The site on this bacterial protein, a HicB-like antitoxin, poses a problem of water and charge. Acidic side chains lie among exposed backbone groups and a few nonpolar residues, and a binder has to compensate each polar group it covers for the water it displaces.

Target sequence: MSKLQYPFNISVLPPEEGGGYLIEFPDLPGCISDGETIDEAIANGKDALFCWIETSKQYGDEVPQPRSINNASCNAQ

Starting nanobody (VHH): QVQLVETGGGLVQAGGSLRLSCAASGRTFIGYNMAWFRQAPGTEREFVALIYLSGNTYYADSVKGRFVISRDNDKNMAYLQMNSLKSEDTAIYYCGAIRIGTRLSGRSPDAIDYWGQGTQVTVSS

Structure prediction before any mutation:
């Protein structure tokens, strides 16, 4: 069962930030993770997504719906 | 709040092995990535190894191939198996926990939310 229904961005972390790859979820403020490879960043990002949502539910917060699948995409660059 | 306690440190001859353990109390490990750092006198805390909840691991170059990090989430334990020890490995070893979801990797001390008290490892030649 794929749980990664939220859009995400992957970017390179510079050496001063520890290197590797950053994954972030624009619809979930502050939800981030990282990994040494893109595949690892995605795997760790799934754990970050799950933990972020579970924490939000614990505090009674409304979990934002994924609304940026087609919104923030850049077809040119 | 998570409290971390390291055990397993001690004196060992070069070429020997040692296994460090990190026990967590308060909350379960499944909300955290776990890391080991070390500090020799006169130096800053140095990253040693990281294990994500996913099972992915990352090691400092100086310990690759010699150290193995692992975790047992049912027991709230993290481990560092240290093989082929060198005198340069002498340090206080610290277990660290990083909250999943809002933190970059634990490769920097600034990423650590909770530290253990440390355990001394001394490698004699």
């Amino acid at each position: 069962m794929s749980k990664l229904q939220y859009p995400f961005n992957i970017s390179v972390l510079p050496p001063e930030e520890g290197g590797g790859y950053l994954i972030e979820f624009p619809d979930l403020p502050g939800c981030i993770s990282d990994g040494e490879t893109i595949d690892e960043a995605i795997a760790n990002g799934k754990d970050a997504l799950f933990c972020w949502i579970e924490t939000s539910k614990q505090y009674g917060d409304e979990v934002p719906q994924p609304r940026s699948i087609n919104n923030a995409s850049c077809n040119a660059q | 709040q998570v409290q971390l306690v390291e055990t397993g440190g001690g004196l060992v001859q070069a070429g020997g092995s040692l296994r460090l353990s990190c026990a967590a109390s308060g909350r379960t490990f499944i909300g955290y990535n776990m890391a080991w750092f070390r500090q020799a006198p006169g130096t800053e805390r140095e990253f040693v190894a990281l294990i994500y909840l996913s099972g992915n691991t990352y090691y400092a170059d100086s310990v690759k191939g010699r150290f193995v990090i692992s975790r047992d989430n049912d027991k709230n334990m993290a481990y560092l198996q240290m093989n082929s020890l060198k005198s340069e490995d002498t340090a206080i070893y610290y277990c660290g926990a990083i909250r999943i979801g809002t933190r970059l990797s634990g490769r920097s001390p600034d990423a650590i939310d909770y530290w253990g008290q440390g355990t001394q490892v001394t490698v004699s030649s």

All structures and shifts in binding described here are computed rather than measured. Numbering is sequential along each chain, not by an antibody scheme. Each design changes the running best, at first the starting nanobody, and replaces it only if predicted to bind better.

What does S105D do in CDR3, where the serine hydrogen-bonds to target D34 through both side chain and backbone?

Prediction: The design is predicted to bind worse. No reliable pose emerges, but an aspartate beside D34 would probably be repelled.

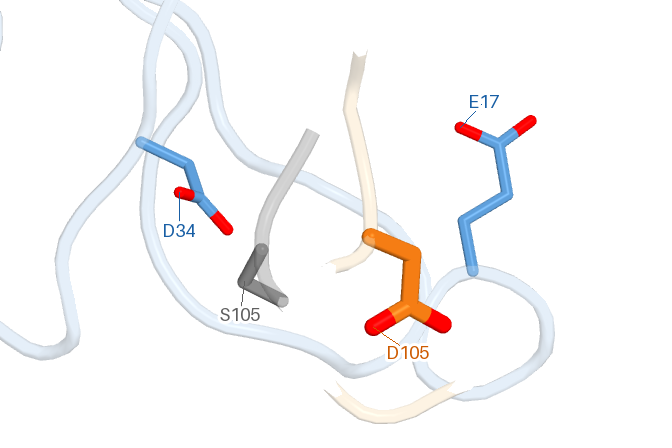
S105D near target E17 and D34, with the old side chain gray, the new one orange and target residues blue. These views use one predicted model apiece and draw its polar contacts as dashes; some don't hold up in repeat predictions, and the text doesn't count them.

In CDR2, Y52 hydrogen-bonds to the side chain and backbone of target D34 and rests against D34 and N44. How does Y52S fare?

Prediction: Predicted binding is weaker, and the pose is uncertain. Serine keeps a hydroxyl but likely lacks the reach and surface of the ring.

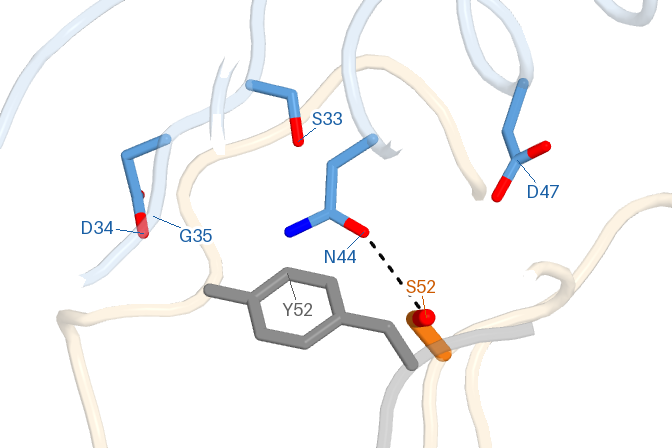
Y52S with target D34 and N44.

L104 in CDR3 touches target I32. What follows from L104K?

Prediction: This design is predicted to bind worse, with no dependable pose. Burying a charge against nonpolar I32 may be costly even on an acidic target.

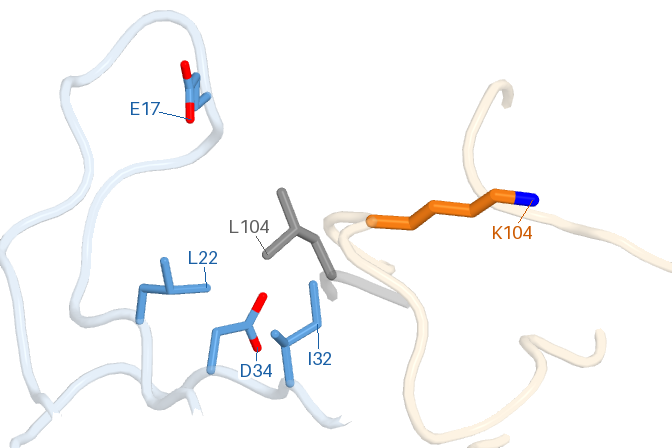
L104K beside target L22, I32 and D34.

L53 in CDR2 leans on target D47. Does L53I matter?

Prediction: Predicted binding is weaker. The nanobody cannot be placed with confidence, so contacts offer no explanation, though branching nearer the backbone may fit poorly.

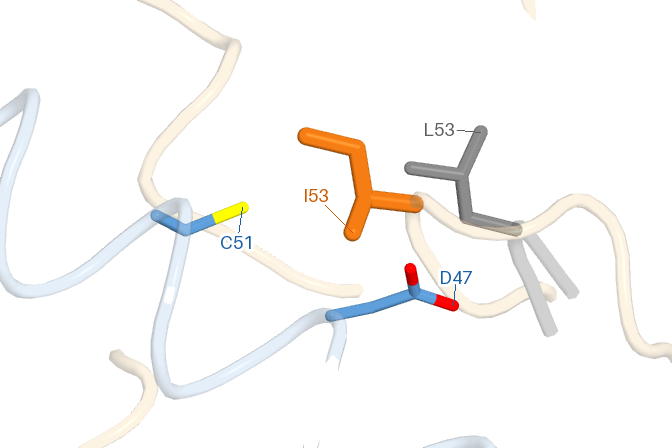
L53I near target D47 and C51.

What happens with N56Y, at a CDR2 position that lies against target E40?

Prediction: The design is predicted to bind better and becomes the running best. Y56 keeps the E40 contact and reaches target A43, suggesting that the ring helps by covering more of the helix.

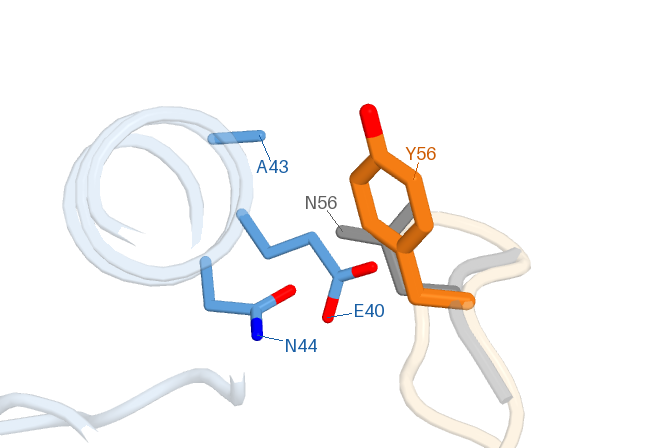
N56Y with target E40, A43 and N44.

Y58 in CDR2 rests on target E36. What does Y58R do?

Prediction: Predicted binding is stronger, and R58 is carried forward with Y56. The arginine still touches E36, forms a salt bridge with target D34 and hydrogen-bonds to the backbone of G18 and G19. These gains apparently outweigh the bonds that binder S105 loses to D34, and R107 to G18 and E36.

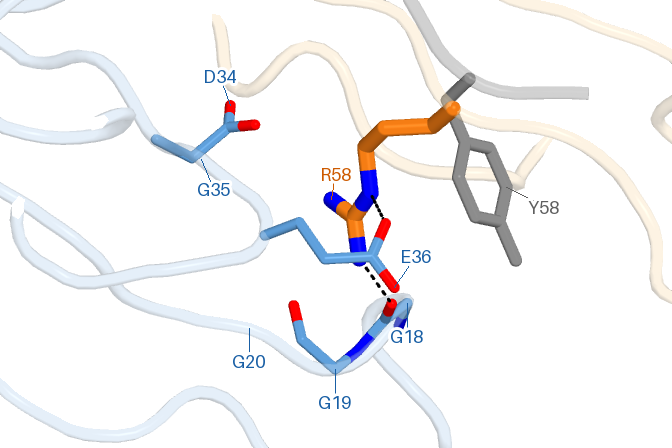
Y58R among target G18, G19, D34 and E36.

In CDR3, R99 has no lasting target contact, while the S105 backbone bonds to target D34. What comes of R99K/S105L?

Prediction: Predicted binding is essentially unchanged, so the running best stays. Neither new residue holds a contact, and the backbone bond from binder G101 to target I32 is among several losses. The contacts do not explain why this is tolerated.

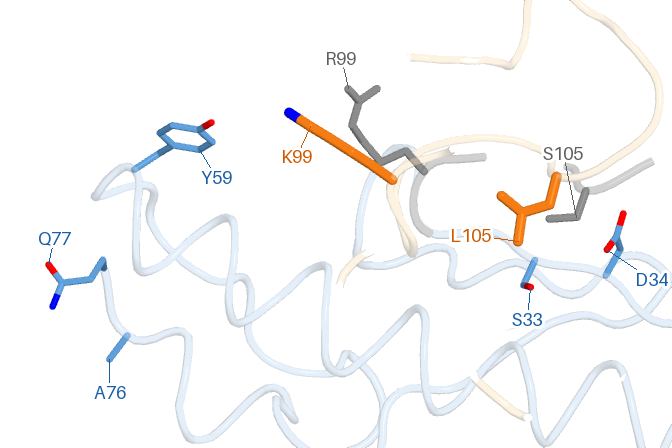
R99K/S105L with target S33, D34 and Y59.

Y52 engages target D34 and N44, and nearby S54 hydrogen-bonds to target N44 and, through its backbone, D47. How does Y52S/S54T compare?

Prediction: It is predicted to bind far worse and has no trustworthy pose. Losing the tyrosine may be enough, leaving the effect of threonine unknown.

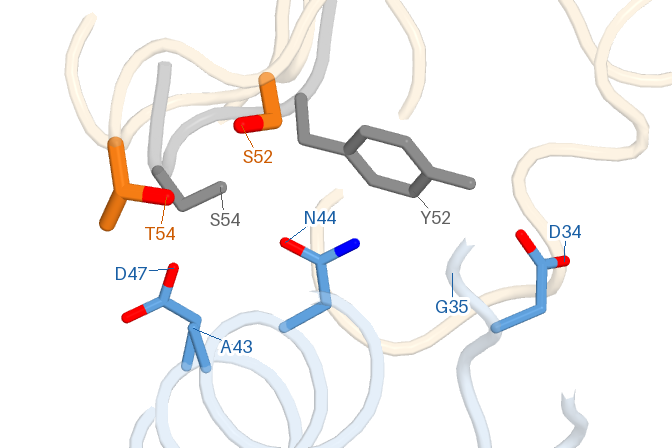
Y52S/S54T near target D34, N44 and D47.

What about Y56T/S105D, where Y56 covers target E40 and A43 and the S105 backbone bonds to D34?

Prediction: Predicted binding is weaker. T56 keeps target E40 and bonds to N44 but leaves A43, while D105 sits against target E17. Reduced helix coverage and neighboring like charges could both contribute.

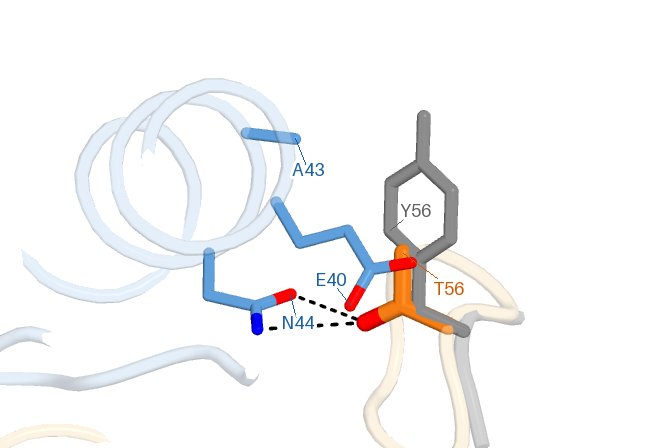
Y56T with target E40, A43 and N44.

With Y56 and R58 present, Y52 still bonds to target D34 and touches N44. What does Y52S alone do here?

Prediction: The design is predicted to bind far worse. S52 bonds to N44 instead, the pose shifts, and binder R58 loses target G18 and G19. The tyrosine seems to hold its neighbors in register.

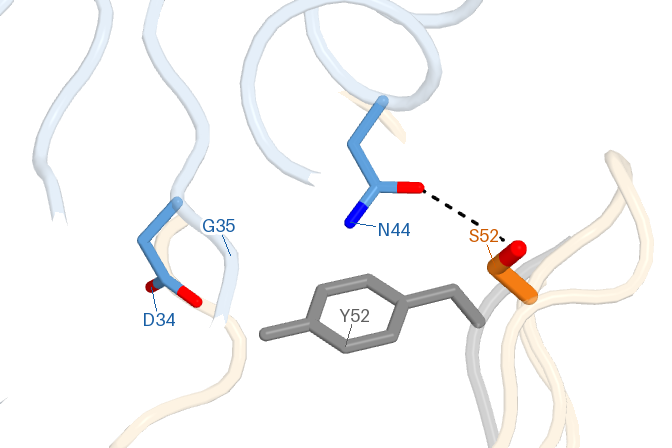
Y52S beside target D34, G35 and N44.

S54 hydrogen-bonds to target N44 and D47. What is the effect of S54H?

Prediction: Predicted binding is much weaker. Histidine bonds to D47 but not N44, which suggests that a bulky ring cannot reproduce the small hydroxyl's geometry.

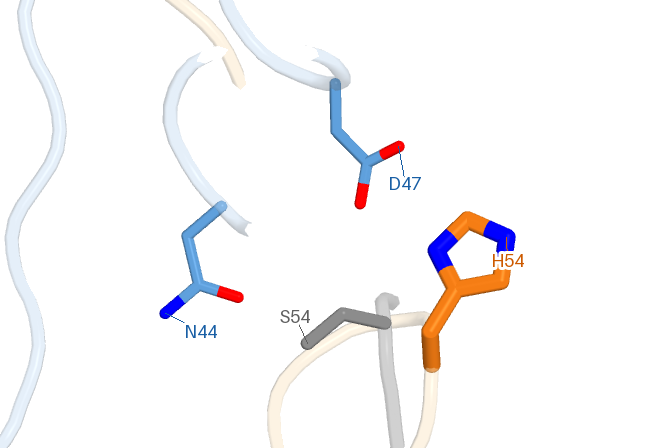
S54H with target N44 and D47.

Y52 contacts target D34 and N44, and L104 now lies against both I32 and D34 of the target. How does Y52D/L104K fare?

Prediction: The pair is predicted to bind far worse, and its placement is unreliable. Aspartate may repel D34 and lysine may suit I32 poorly, but their shares cannot be separated.

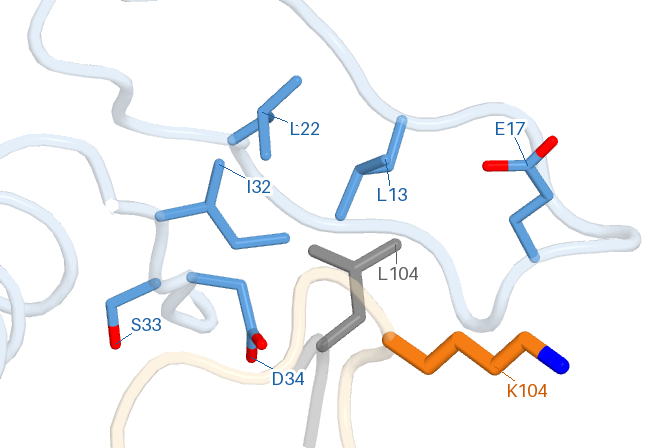
L104K, laid onto the earlier design's pose, near target I32 and D34.

What if S54L replaces the serine that bonds to target N44 and D47?

Prediction: Predicted binding is far weaker. Leucine touches target A43 and D47 but makes neither hydrogen bond. As with histidine, extra bulk and the missing N44 bond are the likely causes.

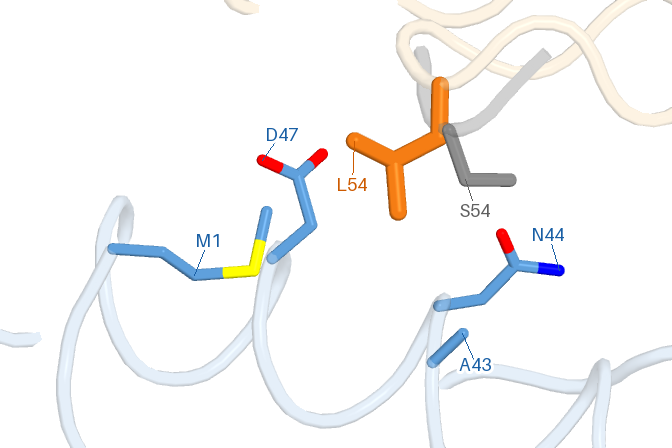
S54L beside target A43, N44 and D47.

R58 engages target G18, G19, D34 and E36, whereas R99 has no regular partner on the target. What does R58Y/R99L do?

Prediction: The design is predicted to bind worse. Y58 keeps only the E36 contact and L99 gains none, so the loss probably comes from position 58, though this pair does not isolate it.

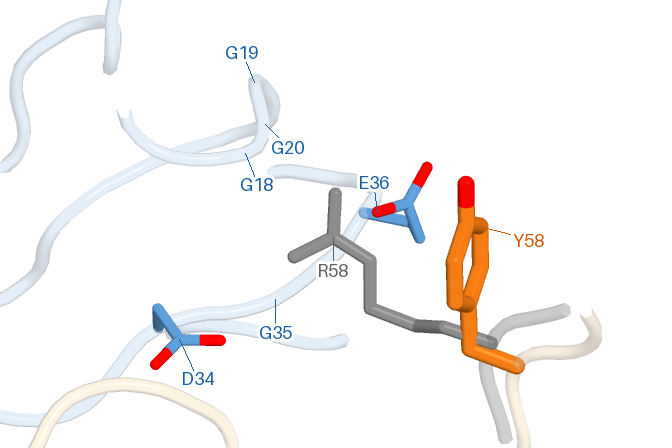
R58Y among target G18, G19, D34 and E36.

How does R58S fare, replacing the same arginine that links target D34 to the G18 and G19 backbone?

Prediction: Predicted binding is weaker. Serine hydrogen-bonds to target E36, but it is uncharged and appears too short to span the arginine's other partners.

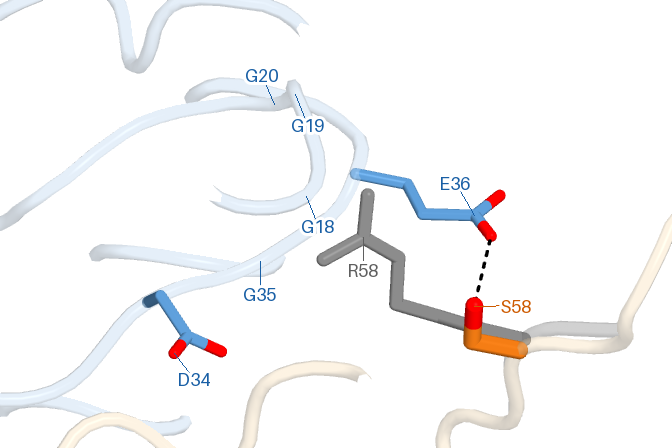
R58S with target G18, G19, D34 and E36.

R107 in CDR3 rests against target G18. What follows from R107K?

Prediction: Predicted binding is about the same, and the change is not kept. Lysine only grazes G18, suggesting that this contact contributes little.

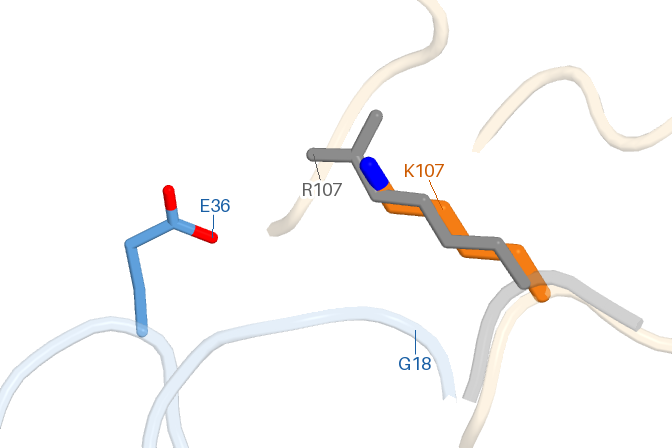
R107K near target G18 and E36.

What does Y52K do in place of the tyrosine that bonds to target D34 and lies along N44?

Prediction: It is predicted to bind much worse. K52 bonds to the D34 backbone and forms a salt bridge with target E40, but binder Y56 loses A43 and R58 loses G18 and G19. Complementary charge seems a poor substitute for the ring's fit.

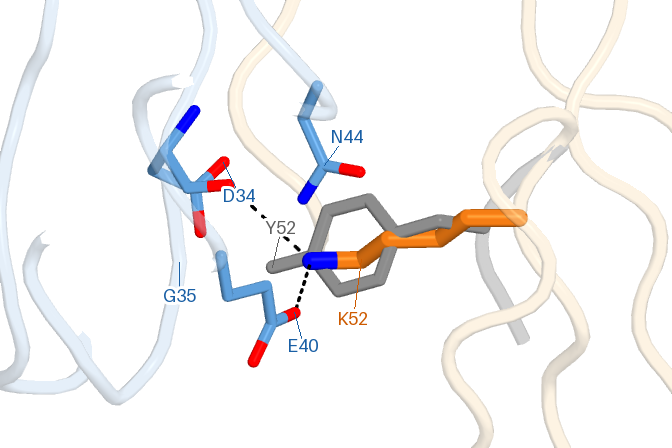
Y52K with target D34, E40 and N44.

Y56 covers target E40 and A43, and L104 covers target I32 and D34. What comes of Y56N/L104R?

Prediction: Predicted binding is weaker. N56 trades A43 for a bond to target N44, R104 merely brushes I32 and D34, and binder G101 and S105 lose their backbone bonds to that strand. Looser packing at either position could be responsible.

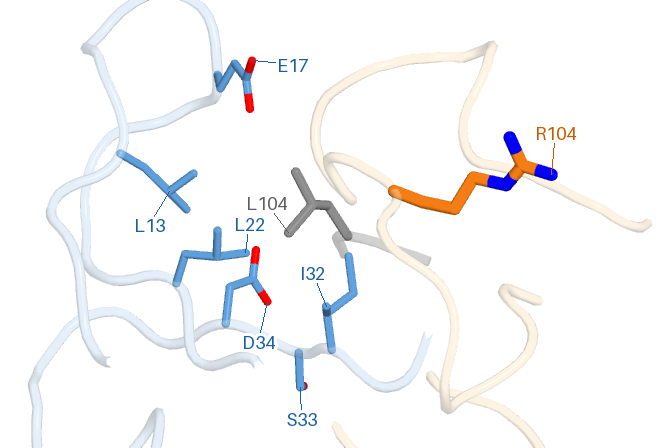
L104R beside target I32 and D34.

In CDR3, I100 touches target D47, A48 and C51, while G101 pairs backbone to backbone with target I32. How does I100N/G101F fare?

Prediction: The design is predicted to bind better and becomes the running best. N100 bonds to the D47 backbone and touches C51, while F101 keeps the I32 bond and settles against target A48, C51, W52 and T55. Binder R103 gains target L13 and E17, although R58, L104 and S105 lose contacts with D34. Burying the phenyl ring plausibly helps, but neither change is tested alone.

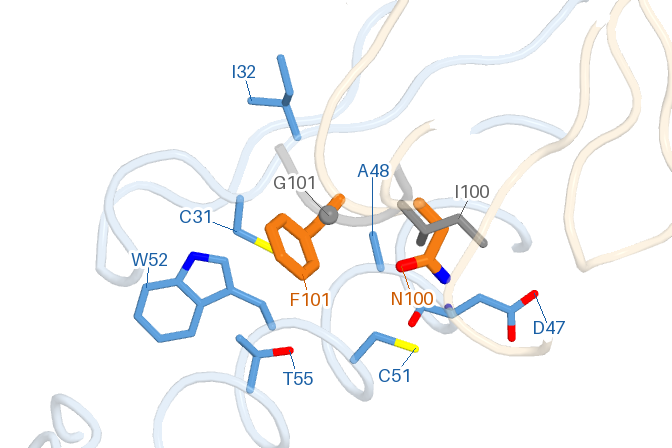
I100N/G101F with target I32, D47, A48, C51, W52 and T55.

The best design overall is N56Y/Y58R/I100N/G101F, which has a confidently modelled interface and is predicted to bind far better than the starting nanobody.

Final sequence: QVQLVETGGGLVQAGGSLRLSCAASGRTFIGYNMAWFRQAPGTEREFVALIYLSGYTRYADSVKGRFVISRDNDKNMAYLQMNSLKSEDTAIYYCGAIRNFTRLSGRSPDAIDYWGQGTQVTVSS

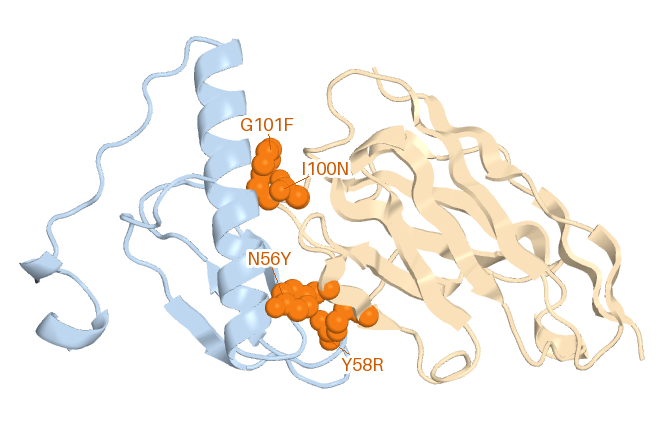
The final complex, with the target pale blue, the binder pale orange and the side chains of N56Y/Y58R/I100N/G101F as orange spheres.

Against this target, the predictions favor a closely fitted CDR2: tyrosine at 52 against target D34 and N44, a small serine at 54 bonding to N44, and leucine over isoleucine at 53. They also favor tyrosine at 56 across target E40 and A43, and arginine at 58 to reach both the G18 and G19 backbone and a nearby carboxylate.

In CDR3, they favor N100 and F101 together, combining bonds to the target's backbone with an aromatic ring on the patch around target C51 and W52. Leucine at 104 is preferred to lysine, while 107 accepts arginine or lysine.

The changes to avoid, by these predictions, are removing the ring at 52, adding bulk at 54, placing an acid at 105, and adding positive charge simply because the target is acidic. That charge helps predicted binding at 58, where it comes with specific hydrogen bonds, and weakens it at 52 and 104, where it replaces a well-packed side chain.